Biochemist: A lysine on one loop of the target sits among side chains from two helices of an 84-residue minibinder. The target is a DUF1508 domain-containing protein from Maribacter arcticus.

Target sequence: MIKIEEKKDGRFAFKLKSTNGKTLFKSVSFSSKEDLDKTLNDFKDLKDTRTNFFERKTNTEGKFLVELKNQNGKTIGSSGLYTSEAGMENGILNISNSLELGLQ

Starting binder: STREALRILRKMRAAVDNGFTVEKVDDLMDELEEVLDERIYSSASAIFNDIVNATPPGGDEEALKRALRDLIADTVRAVRRAAQ

In silico complex, binder last:
């Protein structure tokens, strides 16, 4: 499920949430709703290749996470942290499924 | 600050014990990120994700609550230890 938020400074962001309401992914802030919508629409066109845009990372504390890149390589958001690569891979699937459902 | 982090952790324990939903705890984890030491938060948030992922929808809610209580208690100890 995609949840869109308008921040106090007039910027916009989206979250991907699981069915039990846990945040799976947080976007960067967008200066307009139009920019946010364009970003989501670009991913609508990439249905079968969306997972190609995840970049797997490890933070300085050894925890795993993924960032989502657009077609220009710019980061548009990131997952939460995972203690293992297996957890991170499962997180990628959950994020991808949530995005697919929210974009229908 | 230590005081604000402990206040939020007390709210998290109350959220687990009273009208529990994963979303309530998730919202408090967001508040905690703003005030908690980055190393402590990094560990706590990763364990939080593991706990929730281990319990699919319709799974054993009491086991989920027990694991969350343990996480909260461990995080309180880490915050107090860092403040010494």

What kind of evidence do we have?

Structural biologist: Every structure and binding outcome here is computed, not measured. Each mutant alters the binder and is compared with the reference, the best design so far.

Biochemist: How does tyrosine in place of Val22 compare with the starting design?

Structural biologist: It is predicted to fall far short. Val22, on the binder's second helix, rests against target Asn20 and Lys22. With tyrosine no reliable complex emerges, suggesting too little room for a ring.

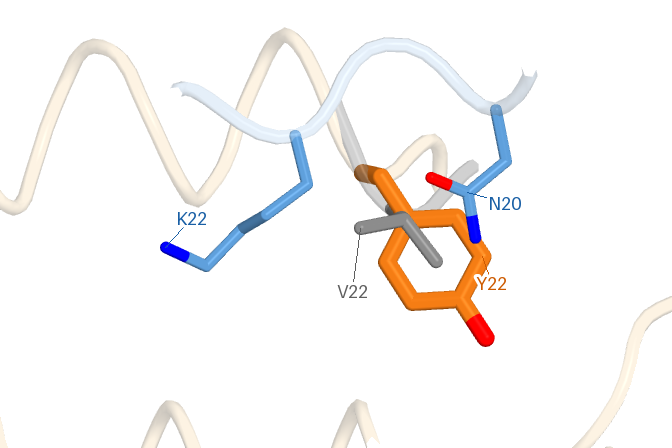
Tyrosine in place of Val22 near target Asn20 and Lys22, with the old side chain gray, the new one orange and target residues blue. Throughout, dashed lines are the polar contacts of just the one model drawn; the text follows the consensus of the predictions, so the two can differ.

Biochemist: Does aspartate in place of Asn53 improve predicted affinity?

Structural biologist: Yes, predicted affinity improves. Asn53, on the third helix, only grazes target Tyr82. Aspartate is similar in size but negatively charged, and its new salt bridge to target Lys22 probably explains the gain. This mutant becomes the reference.

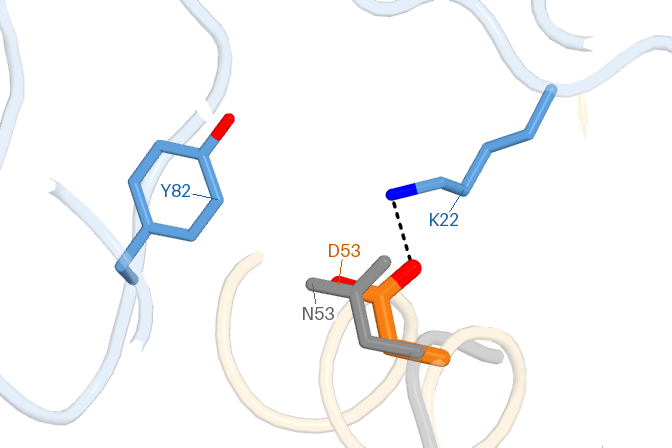
Aspartate in place of Asn53, with target Lys22 and Tyr82.

Biochemist: Describe the mutant with alanine in place of Glu33, glutamine in place of Ser42 and arginine in place of Asp53.

Structural biologist: It is expected to bind more weakly. Ala33 gives up a salt bridge to target Lys26, and Arg53 trades the one to Lys22 for packing on target Gly87 and Asn90. Gln42 keeps a hydrogen bond to target Asn59. The lost charge pairs may be responsible, but their shares are unknown.

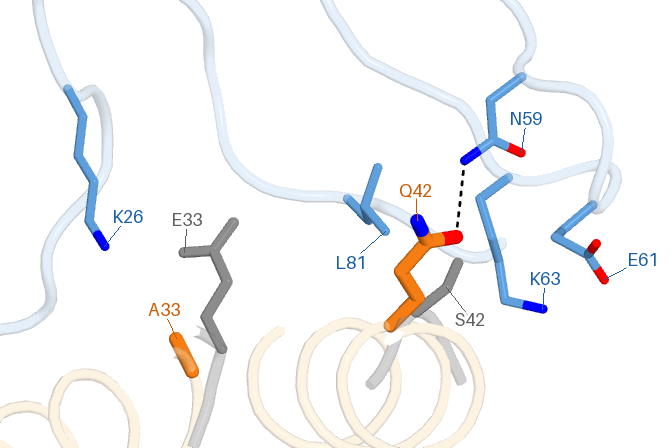
Glutamine in place of Ser42 and alanine in place of Glu33, with target Lys26, Asn59, Glu61 and Leu81.

Biochemist: How do asparagine in place of Asp30 and histidine in place of Ser45 compare?

Structural biologist: The mutant closely matches the reference in the predictions and is not kept. Asn30 exchanges salt bridges to target Lys15 and Lys26 for hydrogen bonds to Thr23 and Lys26. His45 lies against target Gly80 and Leu81, where serine made little contact. Either both replacements are neutral or they cancel.

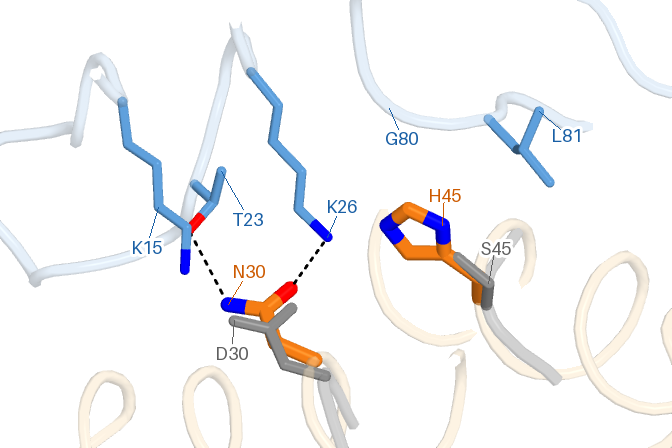
Asparagine in place of Asp30 and histidine in place of Ser45, with target Lys15, Thr23, Lys26, Gly80 and Leu81.

Biochemist: With Asp53 present, does tyrosine in place of Val22 help?

Structural biologist: No, predicted affinity drops sharply. Tyrosine touches target Asn20 but not Lys22, and binder Asp26 also stops packing on that lysine. The ring seems to unsettle the fit around the loop.

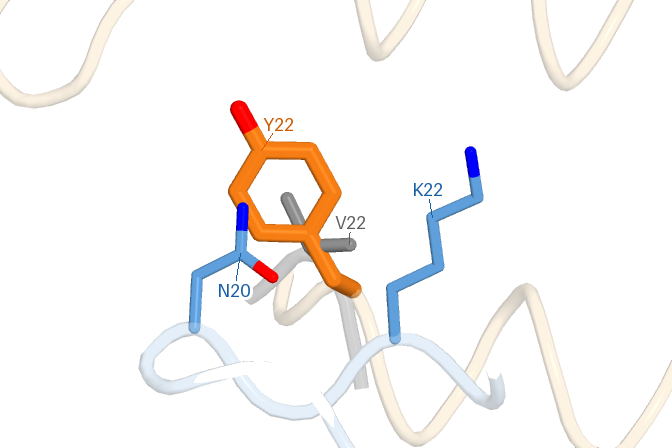
Tyrosine in place of Val22, with target Asn20 and Lys22.

Biochemist: Describe binding with tyrosine in place of Asp26 and phenylalanine in place of Arg39.

Structural biologist: Modelled binding is far weaker, with no dependable arrangement. Asp26 normally pairs with target Lys17 and hydrogen-bonds to both the backbone and side chain of target Thr23, while Arg39 pairs with target Glu61. Uncharged rings cannot form those salt bridges, though either replacement could be responsible.

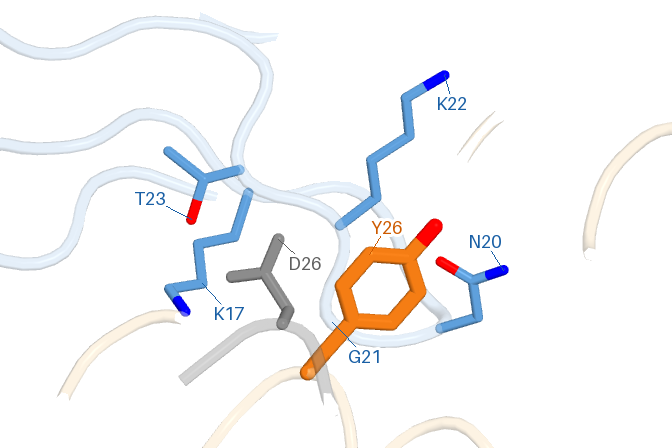
Tyrosine in place of Asp26, with target Lys17, Lys22 and Thr23.

Biochemist: How does asparagine in place of Arg39 compare?

Structural biologist: It is predicted to be about level, so the reference stays. Asparagine still touches target Glu61 without the salt bridge, which therefore looks dispensable. That shifts suspicion in the previous mutant toward Tyr26, without clearing Phe39.

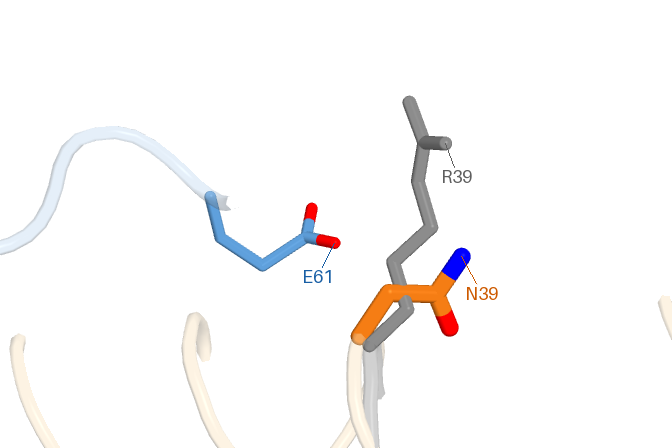
Asparagine in place of Arg39, with target Glu61.

Biochemist: Do tryptophan in place of Val22, tyrosine in place of Arg39 and methionine in place of Ser42 improve matters?

Structural biologist: No, computed affinity plunges, and the binder's placement is uncertain. Methionine lacks the hydroxyl that Ser42 offers target Asn59. Tryptophan is a likely cause, given tyrosine's results at that position, but it is not isolated.

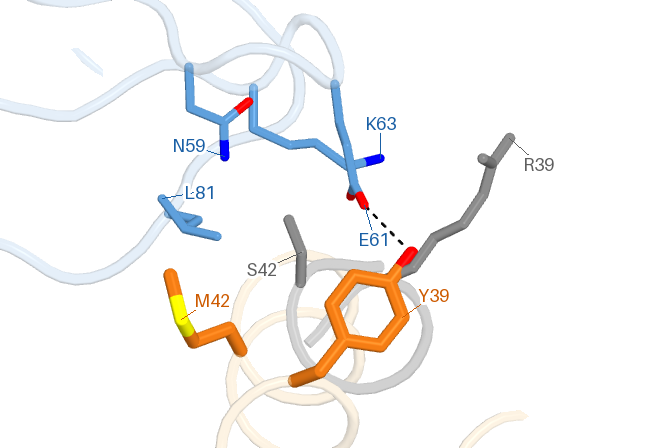
Methionine in place of Ser42 and tyrosine in place of Arg39, with target Asn59, Glu61, Lys63 and Leu81.

Biochemist: Describe the mutant with asparagine in place of Ala46 and glutamate in place of Asn49.

Structural biologist: It is predicted to bind much more weakly, with no credible complex. Ala46 nestles against target Lys63, Leu81 and Tyr82, where asparagine may be too large. Asn49 hydrogen-bonds to target Lys22 and the Leu81 backbone. Glutamate cannot donate a hydrogen bond as that amide can.

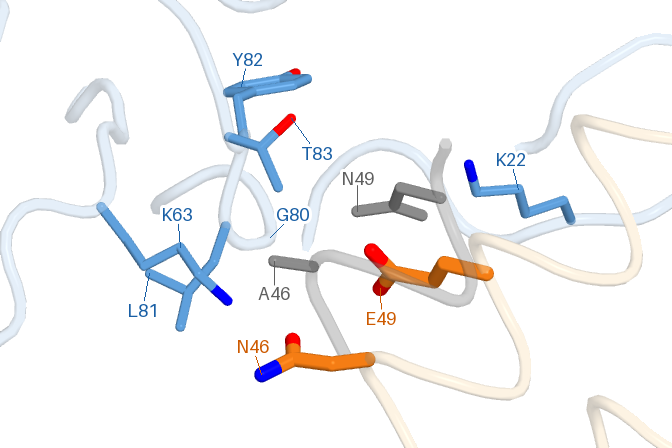
Asparagine in place of Ala46 and glutamate in place of Asn49, with target Lys22, Lys63, Leu81 and Tyr82.

Biochemist: How do arginine in place of Ser43, tyrosine in place of Phe48 and histidine in place of Thr55 compare?

Structural biologist: This mutant outperforms the reference in the predictions, and all three carry forward. The contacts don't show why. Arg43, like serine, only brushes target Lys63, Tyr48 touches target Lys22 less than phenylalanine did, and position 55 still has no lasting contact. Elsewhere, binder Pro57 now meets target Asn20.

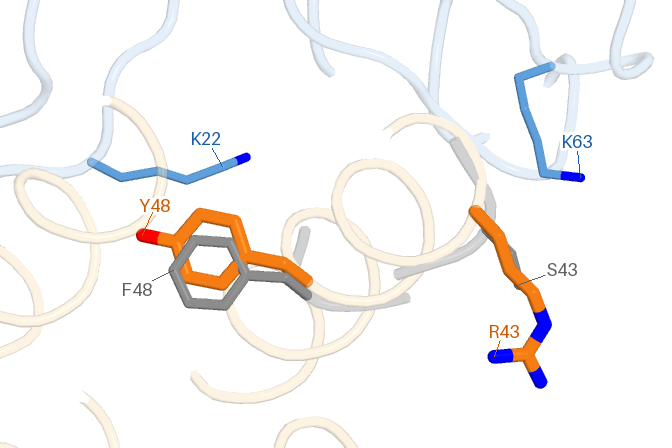
Tyrosine in place of Phe48 and arginine in place of Ser43, with target Lys22 and Lys63.

Biochemist: Do glutamate in place of Asp26 and glutamate in place of Asn49 help?

Structural biologist: No, expected affinity falls steeply, and no trustworthy complex appears. Glu26 keeps the charge, but its extra carbon could spoil the hydrogen bonds to target Thr23. Glu49 could also account for the loss.

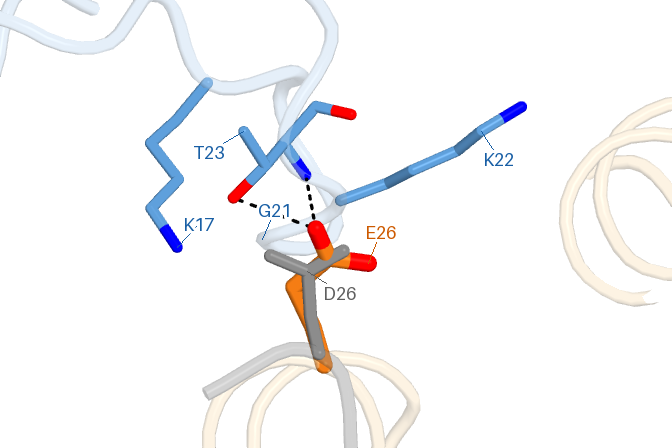
Glutamate in place of Asp26, with target Lys17, Lys22 and Thr23.

Biochemist: Describe binding with glutamate in place of Asp27 and glutamate in place of Asn49.

Structural biologist: It is predicted to be far weaker. Position 27 switches its salt bridge from target Lys17 to Lys3. Glu49 gains one with target Lys22 but loses the Leu81 backbone bond and the Tyr82 contact. Glu49 never appears alone, yet its three mutants all fare badly, suggesting that linking both target loops matters more than another charge pair.

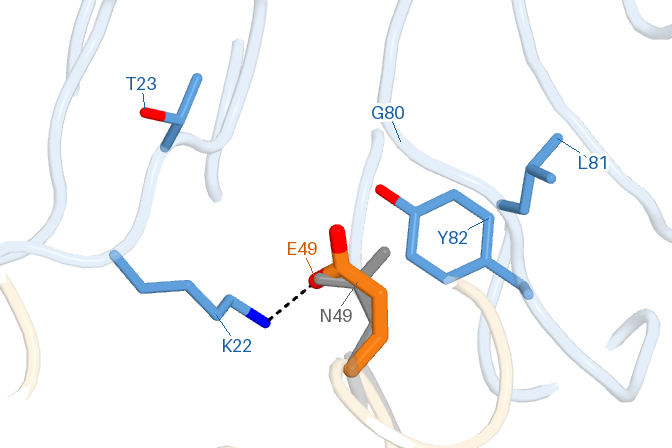
Glutamate in place of Asn49, with target Lys22, Leu81 and Tyr82.

Biochemist: How do glutamine in place of Glu23, arginine in place of Ser42 and threonine in place of Tyr48 compare?

Structural biologist: The prediction puts them far below the reference. Gln23 still touches target Gly21. Arg42 gains a salt bridge to target Glu61 but loses the bond to Asn59, while Thr48 no longer reaches target Lys22. Binder Ala46 also leaves target Tyr82, so the third helix may sit less well.

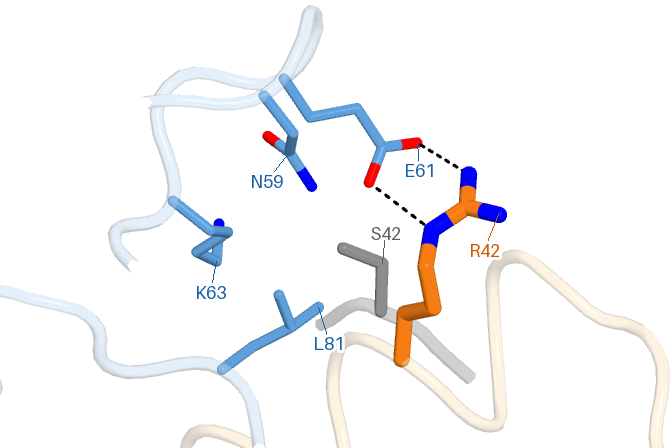
Arginine in place of Ser42, with target Asn59, Glu61 and Leu81.

Biochemist: Do lysine in place of Asp30 and arginine in place of Pro57 improve predicted affinity?

Structural biologist: Yes, it improves in the model, and this becomes the reference. Locally that is puzzling. Lys30 gives up two salt bridges and sits near the like charges of target Lys15 and Lys17, while Arg57 loses proline's contact with target Asn20. However, binder Asp50 gains a hydrogen bond to the target Thr83 backbone, and Asp53 gains one to target Tyr82. A better seated third helix may outweigh the losses.

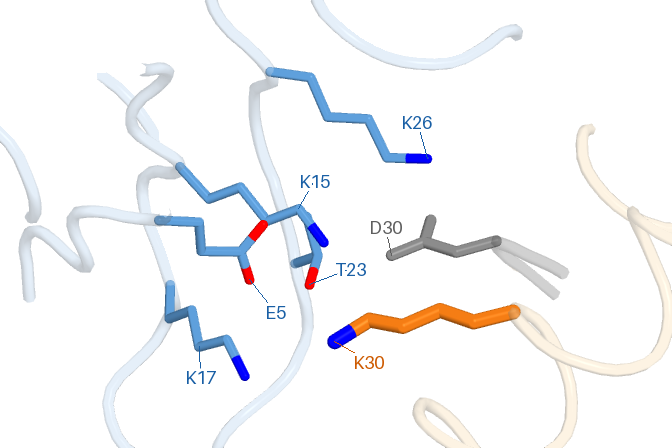
Lysine in place of Asp30, with target Lys15, Lys17 and Lys26.

Biochemist: Describe the mutant with tryptophan in place of Ser45.

Structural biologist: It is expected to bind far more weakly. Tryptophan adds packing on target Gly80 and Leu81, but binder Asn49 loses target Tyr82, and Asp50 loses the Thr83 backbone bond. Histidine was tolerated in an earlier pair, so the larger ring may displace the helix.

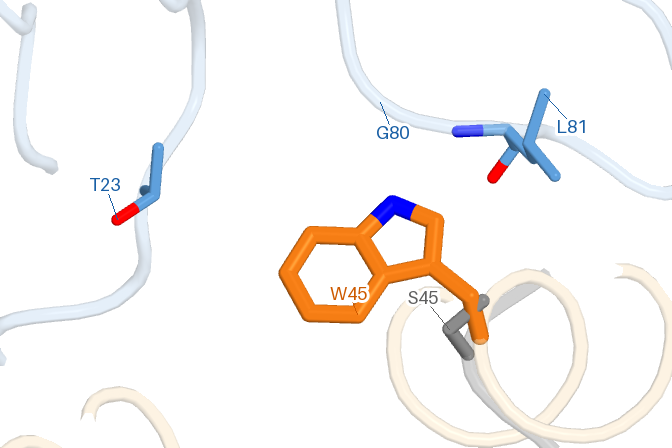
Tryptophan in place of Ser45, with target Gly80 and Leu81.

Biochemist: How do tyrosine in place of Lys30 and alanine in place of Pro56 compare?

Structural biologist: They fall far short in the predictions. Tyr30 removes the like-charge pairing and lies against target Lys26, but Ala56 loses proline's backbone hydrogen bond to target Thr19. Binder Glu23 and Asp50 lose bonds to the target backbone too. Salt bridges to target Lys17 return, apparently without compensating.

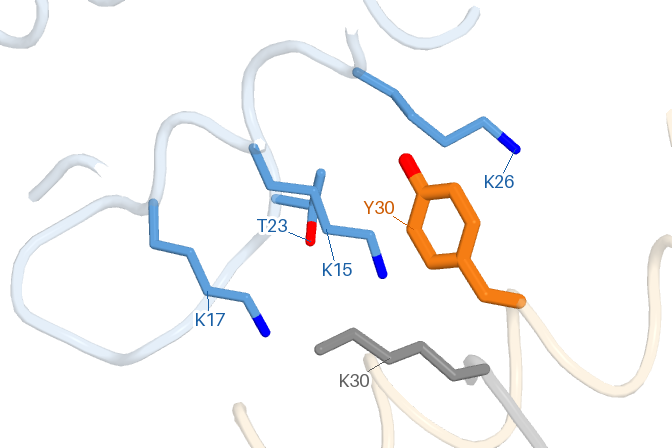
Tyrosine in place of Lys30, with target Lys15, Lys17 and Lys26.

Biochemist: Do leucine in place of Glu23 and valine in place of Ile47 help?

Structural biologist: No, predicted affinity drops heavily, with no well-defined complex. Glu23 bonds to target Asn20 through its backbone, which leucine retains, and Ile47 only skims target Thr83. The contacts leave this unexplained.

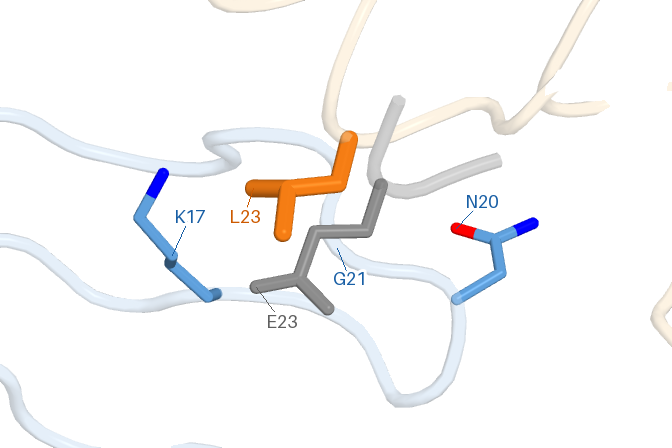
Leucine in place of Glu23, with target Lys17, Asn20 and Gly21.

Biochemist: Which design comes out best overall?

Structural biologist: The one carrying Lys30, Arg43, Tyr48, Asp53, His55 and Arg57. It is predicted to bind far better than the start, with a confidently modelled interface.

Final binder: STREALRILRKMRAAVDNGFTVEKVDDLMKELEEVLDERIYSRASAIYNDIVDAHPRGGDEEALKRALRDLIADTVRAVRRAAQ

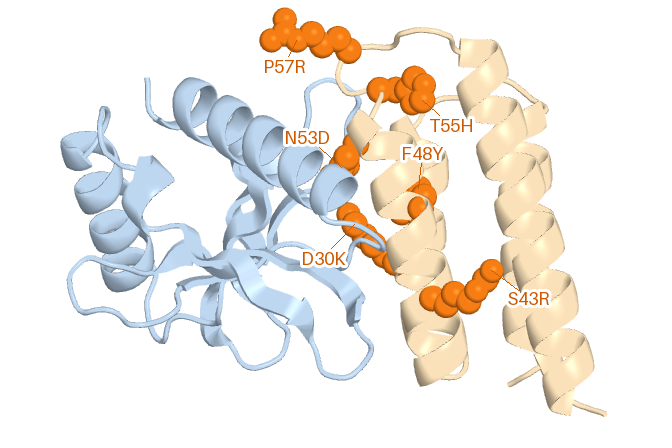
The final complex, with the target pale blue, the binder pale orange and side chains that differ from the start as orange spheres.

Biochemist: What does this target want from a binder?

Structural biologist: The predictions favor surrounding target Lys22 with binder Val22, Asp26, Tyr48, Asn49, Val52 and Asp53. That means compact hydrophobic side chains at 22 and 52, probably a ring at 48, and a short acid at 53, the only gain traced to a single replacement.

They also favor hydrogen bonds to the target's loop backbones: Asp26 to Thr23, Asn49 to Leu81 and Asp50 to Thr83, with the main chains of Glu23 and Pro56 reaching Asn20 and Thr19. Small residues appear to suit binder positions 42 and 46.

Avoid large rings at 22, tryptophan at 45 and, less certainly, glutamate at 49 or replacing Asp26. Salt bridges from binder positions 30 and 39 look optional, and extra charge pairs seem a poor trade for those backbone bonds.